Researcher: The target is a bacterial R3H domain-containing protein: MSSLPDMEKETKEIIKQTIDELIAKMGFSGQVTVSQSSEDDGIICNITTDTDSHFLIGQHGINLQAIQHLARLMVRKQVPEKIRFILDINDYRQQKNQSVIEQALLAAQEAVSQHRSVSMKPMSTYERRIAHLELSKDSRVSTESAGEGEERKVVVKPADLIG

The starting design is an 85-residue minibinder: QNAAWRILLRYIEVLFKARREKMKYEQEEGAKDKEAAEEVRRQMAEFLEFILKLAKELLEEVDEDVIDELIDALADLAFGDDDDQ

How does it sit?

Modeller: Binder helix 1 places Leu15 among the target's Met26, Ala66, Ile67 and Leu70, while its Lys22 forms a salt bridge with target Asp52. Helix 2 lies against target Lys25, Met26 and Met74, and acidic helix 3 pairs with target Arg72, Arg76, Lys82 and Arg84. All structures and binding outcomes here are predictions from modelled complexes, not measurements.

Researcher: What do the binder mutations Asp76→Leu in helix 3, and Gly80→Thr and Asp82→Glu in the tail, do?

Modeller: The design ranks worse than the start. Binder Asp76 hydrogen-bonds to target His69, whereas leucine cannot and only grazes it. Binder Asp68 also loses its salt bridge to target Lys82. Neither tail position makes steady contact, so the lost polar links are a plausible cause.

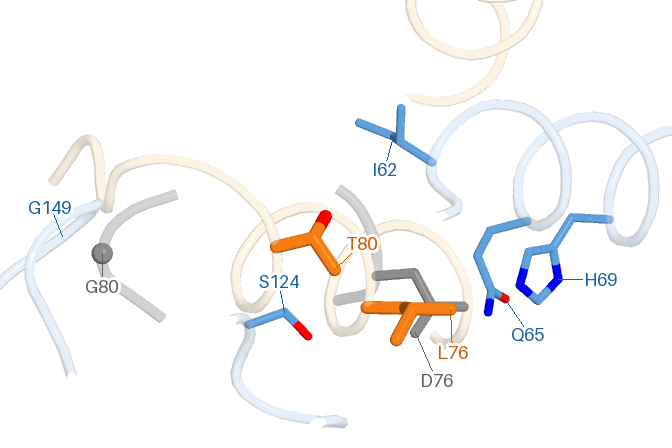
Asp76→Leu and Gly80→Thr near target Gln65 and His69, with old side chains gray, new ones orange and target residues blue. Dashes in these pictures mark polar contacts in a single prediction; the discussion ignores those that don't recur across predictions.

Researcher: What about Phe50→Asn in helix 2 with Asp81→Glu in the tail?

Modeller: This is predicted to bind far worse, and no reliable pose emerges. Binder Phe50 rests against target Glu21, Lys25 and Met74, while Asp81 only brushes target Thr125. Trading a broad ring for a small amide is the likelier problem.

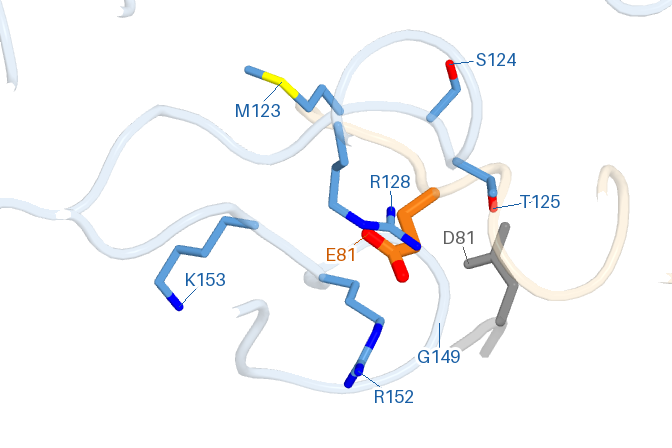
Asp81→Glu near target Thr125 and Arg128, with the variant overlaid on the earlier pose.

Researcher: And Asp65→Trp with Ala73→Leu, both in helix 3?

Modeller: The pair is inferior by the score. Tryptophan still touches target Arg76 but cannot keep the aspartate's salt bridge, and binder Asp68 loses its bridge to target Lys82. The leucine adds contact with target Gln65, apparently too little to compensate.

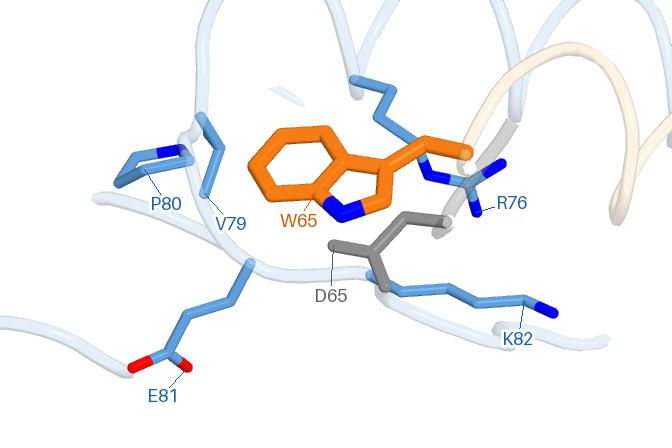
Asp65→Trp beside target Arg76 and Lys82.

Researcher: How does Lys22→Ile in helix 1 fare with Gln43→Tyr in helix 2?

Modeller: It ranks far worse, with no trustworthy placement. Binder Lys22 lays its chain against target Phe28 and Phe55 and pairs its charge with Asp52. Isoleucine offers neither that reach nor the charge, which may matter more than changing the peripheral Gln43.

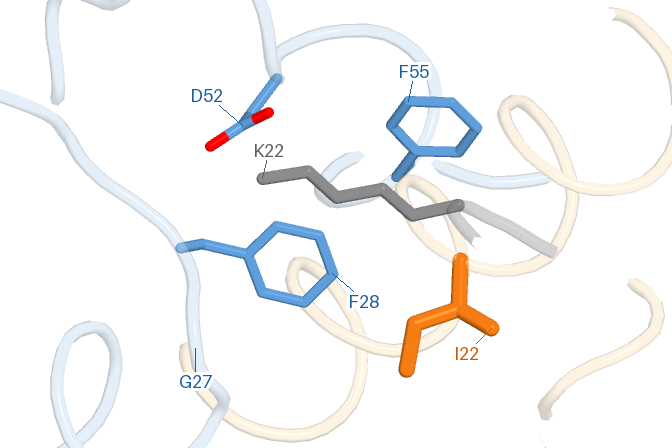
Lys22→Ile near target Phe28, Asp52 and Phe55, with the variant overlaid on the earlier pose.

Researcher: What happens with Ala18→Ser and Glu21→Ala in helix 1, plus Phe47→Tyr in helix 2?

Modeller: They are predicted to impair binding greatly, leaving the pose uncertain. Binder Ala18 and Glu21 border target Phe55, and Phe47 meets target Lys25 and Met26. Added hydroxyls may suit these largely nonpolar surfaces poorly, and alanine may fall short of Phe55, but the effects cannot be separated.

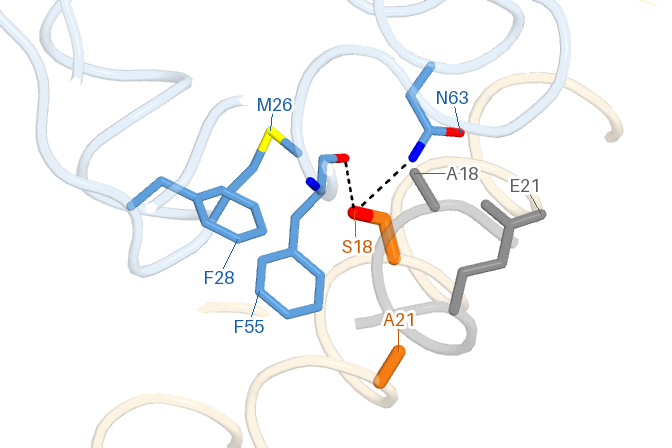
Ala18→Ser and Glu21→Ala near target Phe28, Phe55 and Asn63.

Researcher: What of Gln43→Leu with Asp81→Glu and Asp83→Trp in the tail?

Modeller: The design is far inferior by the score and has no dependable pose. Binder Gln43 only skims target Lys25 and Gly27, and the two aspartates skim target Thr125. Such faint contacts don't explain the result.

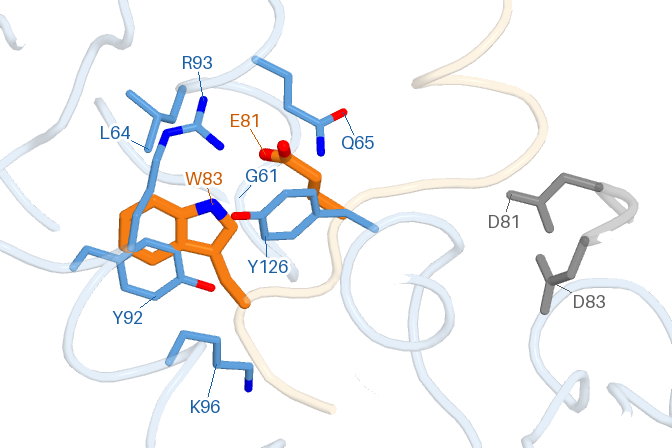
Asp83→Trp and Asp81→Glu near target Gln65, Tyr92 and Tyr126, with the variant overlaid on the earlier pose.

Researcher: And Ala73→His with Asp83→Tyr?

Modeller: That ranks worse. Binder Ala73 touches target His69, but the pose shifts and neither new side chain holds a contact. Binder Asp63 and Asp65 lose their salt bridges to target Arg76. A larger residue at position 73 may fit awkwardly, as leucine also hints.

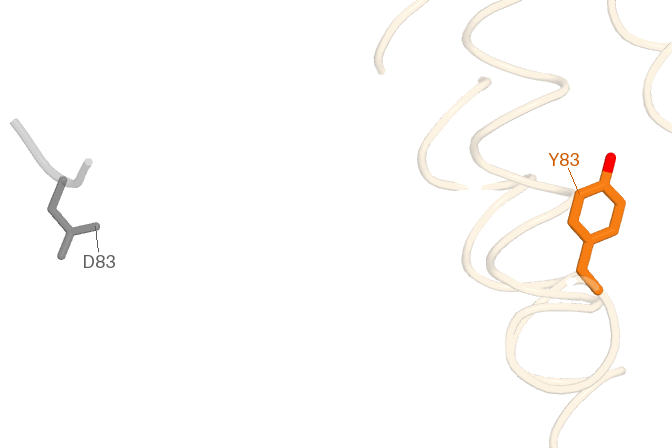
Asp83→Tyr, with the old binder overlaid on the new pose and no target residue close enough to draw.

Researcher: How about Leu15→Asp, Phe47→Gln and Phe79→Gly, one in each helix?

Modeller: Predicted binding is far worse, with no credible pose. Binder Leu15 sits in the hydrophobic patch around target Met26, Ile67 and Leu70, where burying a charge would probably be costly. The ring at binder position 47 goes too, as does Phe79, which has no steady target contact.

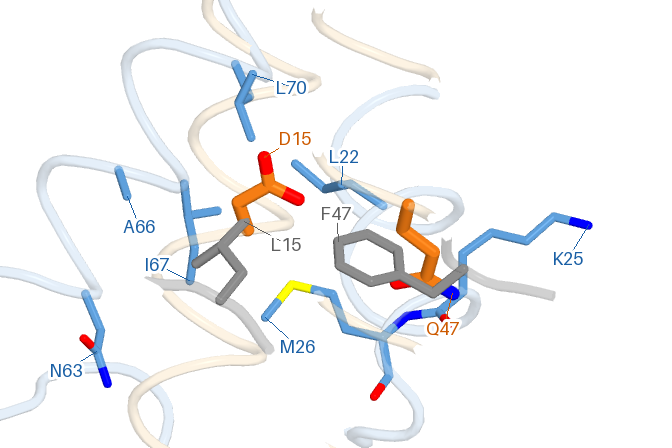
Leu15→Asp and Phe47→Gln near target Met26, Ile67 and Leu70, with the variant overlaid on the earlier pose.

Researcher: What about Ala4→Glu, Phe47→Ala and Glu69→Gly, again one per helix?

Modeller: This ranks better and becomes the best design so far, so all three carry forward. Binder Ala47 keeps contact with target Met26, and Glu4 makes none. Gly69 gives up the glutamate's hydrogen bond to target His69 and its salt bridges to Arg72 and Arg84. The pose shifts, and binder Asp63 and Asp65 leave target Arg76. In exchange, binder Leu8 reaches target Leu73 and Tyr11 hydrogen-bonds to target Gln65. Smaller side chains may let helix 1 settle differently, though no single mutation can be credited.

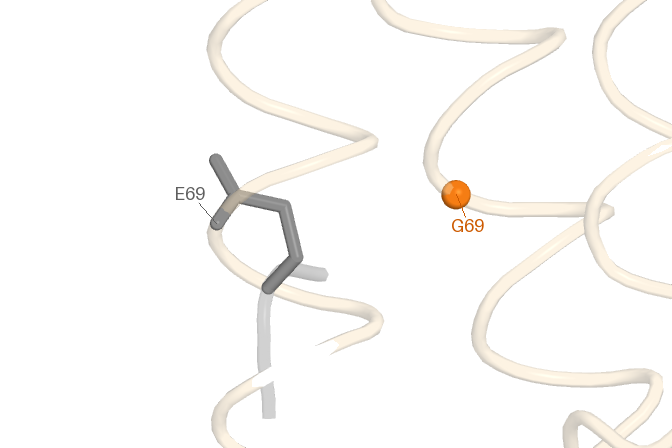
Glu69→Gly, with the old binder overlaid on the new pose and no target residue near enough to show.

Researcher: On that design, what do Leu15→Glu, Glu21→Ala and Ile51→Thr do?

Modeller: They are predicted to weaken binding greatly, and the pose becomes unreliable. Binder Leu15 now contacts target Leu22, Met26, Ile67 and Leu70, and Ile51 in helix 2 also meets Met26. Polar replacements probably suit this greasy patch badly, and Ala21 may forfeit target Phe55.

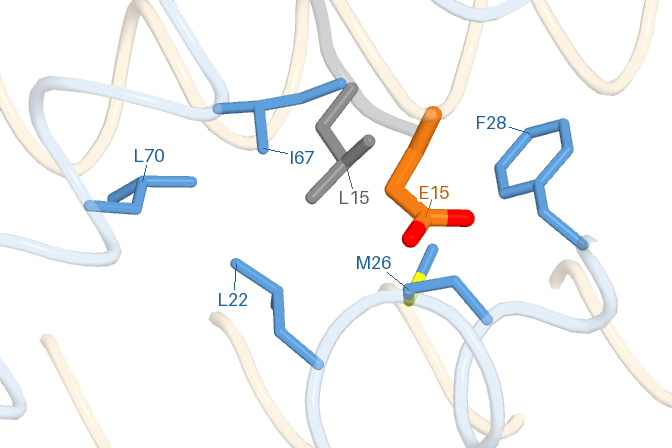
Leu15→Glu near target Leu22, Met26, Ile67 and Leu70, with the variant overlaid on the earlier pose.

Researcher: And Ile7→Arg with Ala18→Leu, both in helix 1?

Modeller: The design ranks far worse. Binder position 7 has no steady contact either way. Leu18 presses against target Phe28, Phe55, Asn63 and Ile67, where alanine makes at most glancing contact. However, binder Leu15 loses target Ile67, Lys22 loses close packing with target Asp52, and Phe50 loses target Glu21. The extra bulk may wedge the surfaces apart.

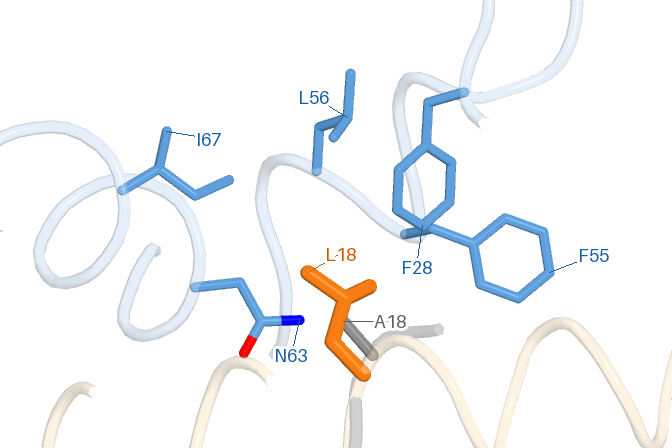
Ala18→Leu among target Phe28, Phe55, Asn63 and Ile67.

Researcher: What if Ile7→Arg comes with Arg19→Ser, also in helix 1?

Modeller: It ranks about the same and is not kept. Binder Arg7 just grazes target His69. Like the arginine it replaces, Ser19 touches target Met26 and Phe28 and hydrogen-bonds to the Met26 backbone. Since Arg7 is tolerated here, Ala18→Leu looks responsible for the previous drop.

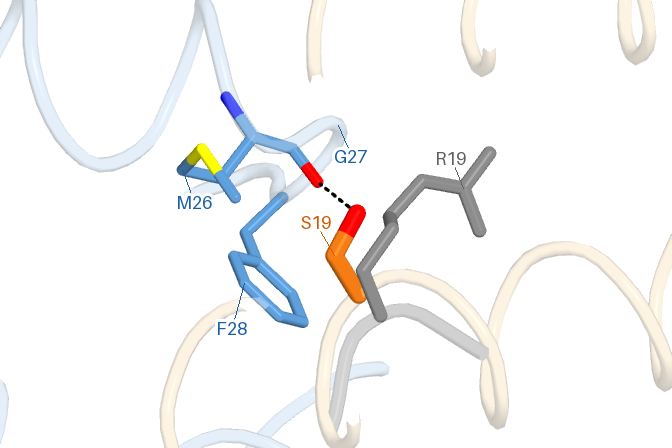
Arg19→Ser beside target Met26, Gly27 and Phe28.

Researcher: How do Glu21→Ala, Lys32→Gly in a loop, and Leu58→Phe in helix 2 fare?

Modeller: They rank far worse, without a convincing pose. Binder Leu58 fits against target Leu73 and Lys77, where a ring may be too bulky, while Lys32 has no steady contact. Glu21→Ala again accompanies a lost pose, though it never appears alone.

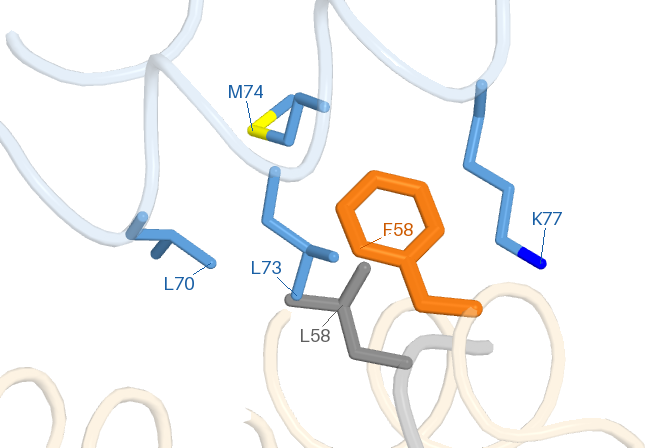
Leu58→Phe near target Leu73, Met74 and Lys77.

Researcher: What about Tyr11→Asp and Glu13→Leu in helix 1?

Modeller: The pair is predicted to improve binding, and both carry forward in the best design so far. Binder Asp11 drops the tyrosine's hydrogen bond to target Gln65 and forms one with His69, while still touching Ala66 and Leu70. A short carboxylate may suit that histidine. Leu13 has no steady target contact but favors a helix, so it could contribute too.

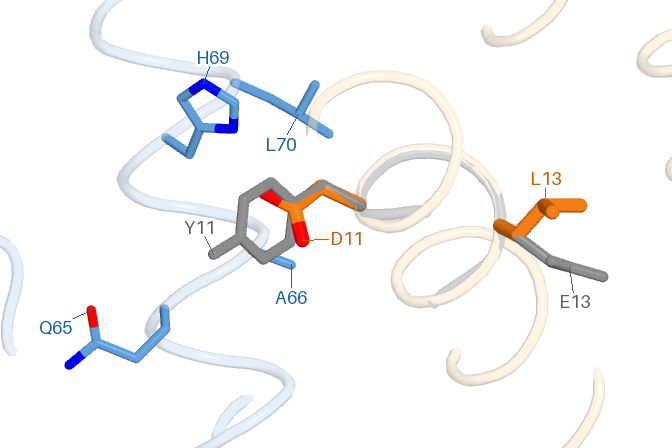
Tyr11→Asp and Glu13→Leu, with target Gln65, Ala66, His69 and Leu70.

Researcher: From there, what do Arg19→Ser, Phe50→Asn and Leu58→Phe do together?

Modeller: The design is far inferior by the score. Binder Ser19 preserves its contacts. Asn50 hydrogen-bonds to the backbone of target Lys25 but loses the ring's contacts with Glu21, Leu22 and Met26. Phe58 adds target Met74, and binder Leu15 and Phe16 gain contacts, yet Leu8 loses target Leu73. Serine was tolerated earlier, so suspicion falls on the other two mutations.

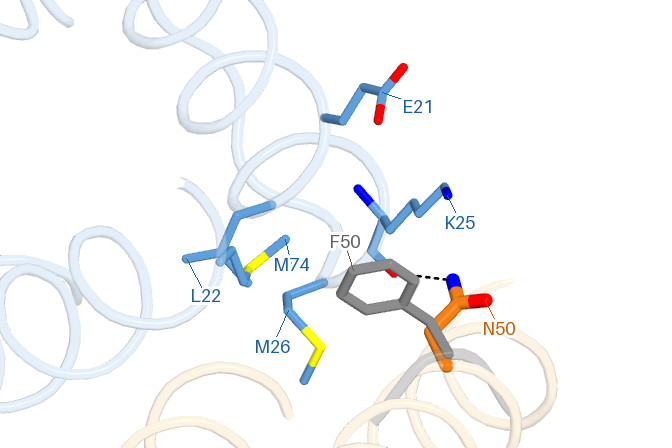
Phe50→Asn near target Glu21, Leu22, Lys25 and Met26.

Researcher: And Phe16→Leu and Lys22→Phe in helix 1, with Ala47→Gly?

Modeller: This is predicted to bind far worse, with no settled placement. Binder Lys22 hydrogen-bonds to the backbone of target Gly27 besides pairing with Asp52, and phenylalanine can do neither. Binder Ala47 and, faintly, Phe16 touch target Met26, and glycine may also loosen helix 2.

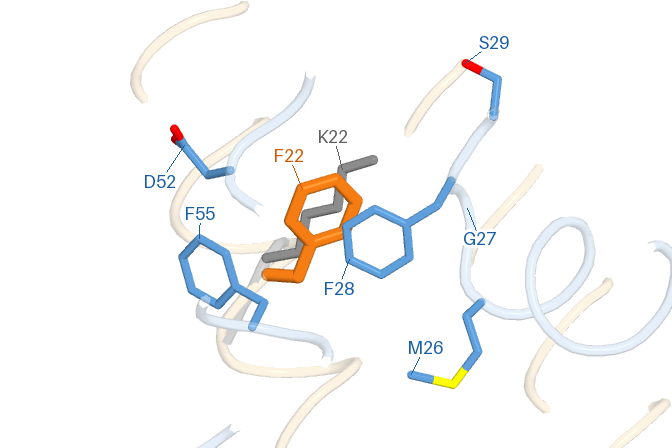
Lys22→Phe near target Gly27, Phe28, Asp52 and Phe55.

Researcher: What happens with Ile7→Val, Leu8→Trp and Asp11→Thr in helix 1?

Modeller: They rank far worse. Binder Val7 still grazes target His69, Trp8 still meets target Leu73, and Leu54 gains target Leu70. Thr11 retains the aspartate's neighbors but loses the hydrogen bond to His69. That loss is a plausible cause, although tryptophan's bulk may share the blame.

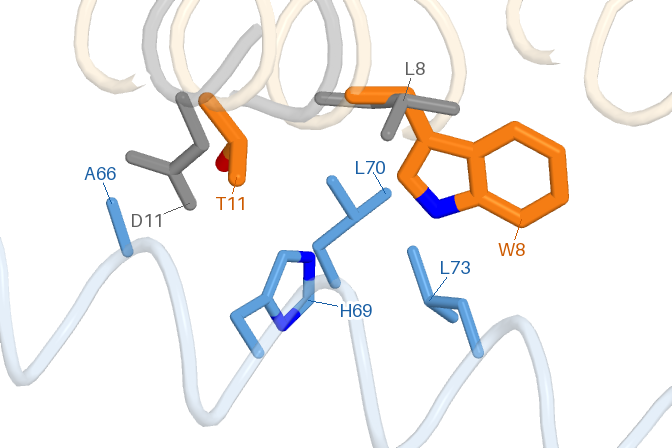
Asp11→Thr and Leu8→Trp near target His69, Leu70 and Leu73.

Researcher: How about Lys22→Glu and Phe50→Leu, with Glu60→Pro in the loop after helix 2?

Modeller: These are predicted to impair binding severely, and the pose cannot be trusted. Binder Glu22 would put a negative charge beside target Asp52, Leu50 would cover less surface than the ring, and Pro60 cannot keep the glutamate's salt bridge to target Lys77. Any of these could contribute.

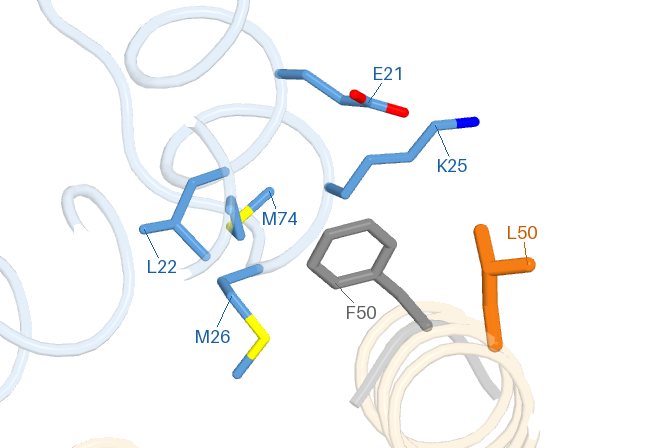
Phe50→Leu near target Leu22, Lys25 and Met26, with the variant overlaid on the earlier pose.

Researcher: Which design is best overall?

Modeller: The one carrying Ala4→Glu, Tyr11→Asp, Glu13→Leu, Phe47→Ala and Glu69→Gly. It ranks far better than the start, and its interface is predicted with confidence: QNAEWRILLRDILVLFKARREKMKYEQEEGAKDKEAAEEVRRQMAEALEFILKLAKELLEEVDEDVIDGLIDALADLAFGDDDDQ

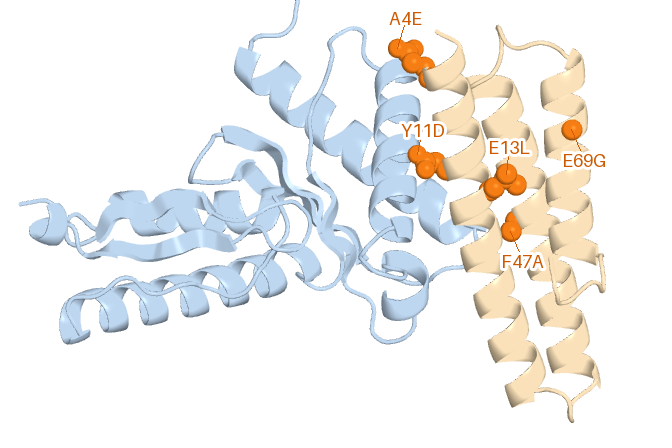
The final complex, with the target pale blue, the binder pale orange and side chains that differ from the start as orange spheres.

Researcher: What does this target want from a binder?

Modeller: The predictions favor an interface carried by binder helices 1 and 2, although grouped mutations leave individual roles inferred. Binder Leu15, Phe50 and Ile51 supply hydrophobic cover around target Met26, and leucines at binder positions 8 and 58 meet target Leu73. Small alanines suit binder positions 18 and 47.

Polar partners frame that core: binder Asp11 for target His69, Lys22 for target Asp52 and the Gly27 backbone, and Glu60 for target Lys77. Binder Glu21 is best retained against target Phe55, while several starting salt bridges from helix 3 appear dispensable once the pose shifts.

The predictions disfavor an acid at binder position 15, replacing Lys22 or Phe50, and added bulk at positions 18 and 58, even when that bulk makes new contacts.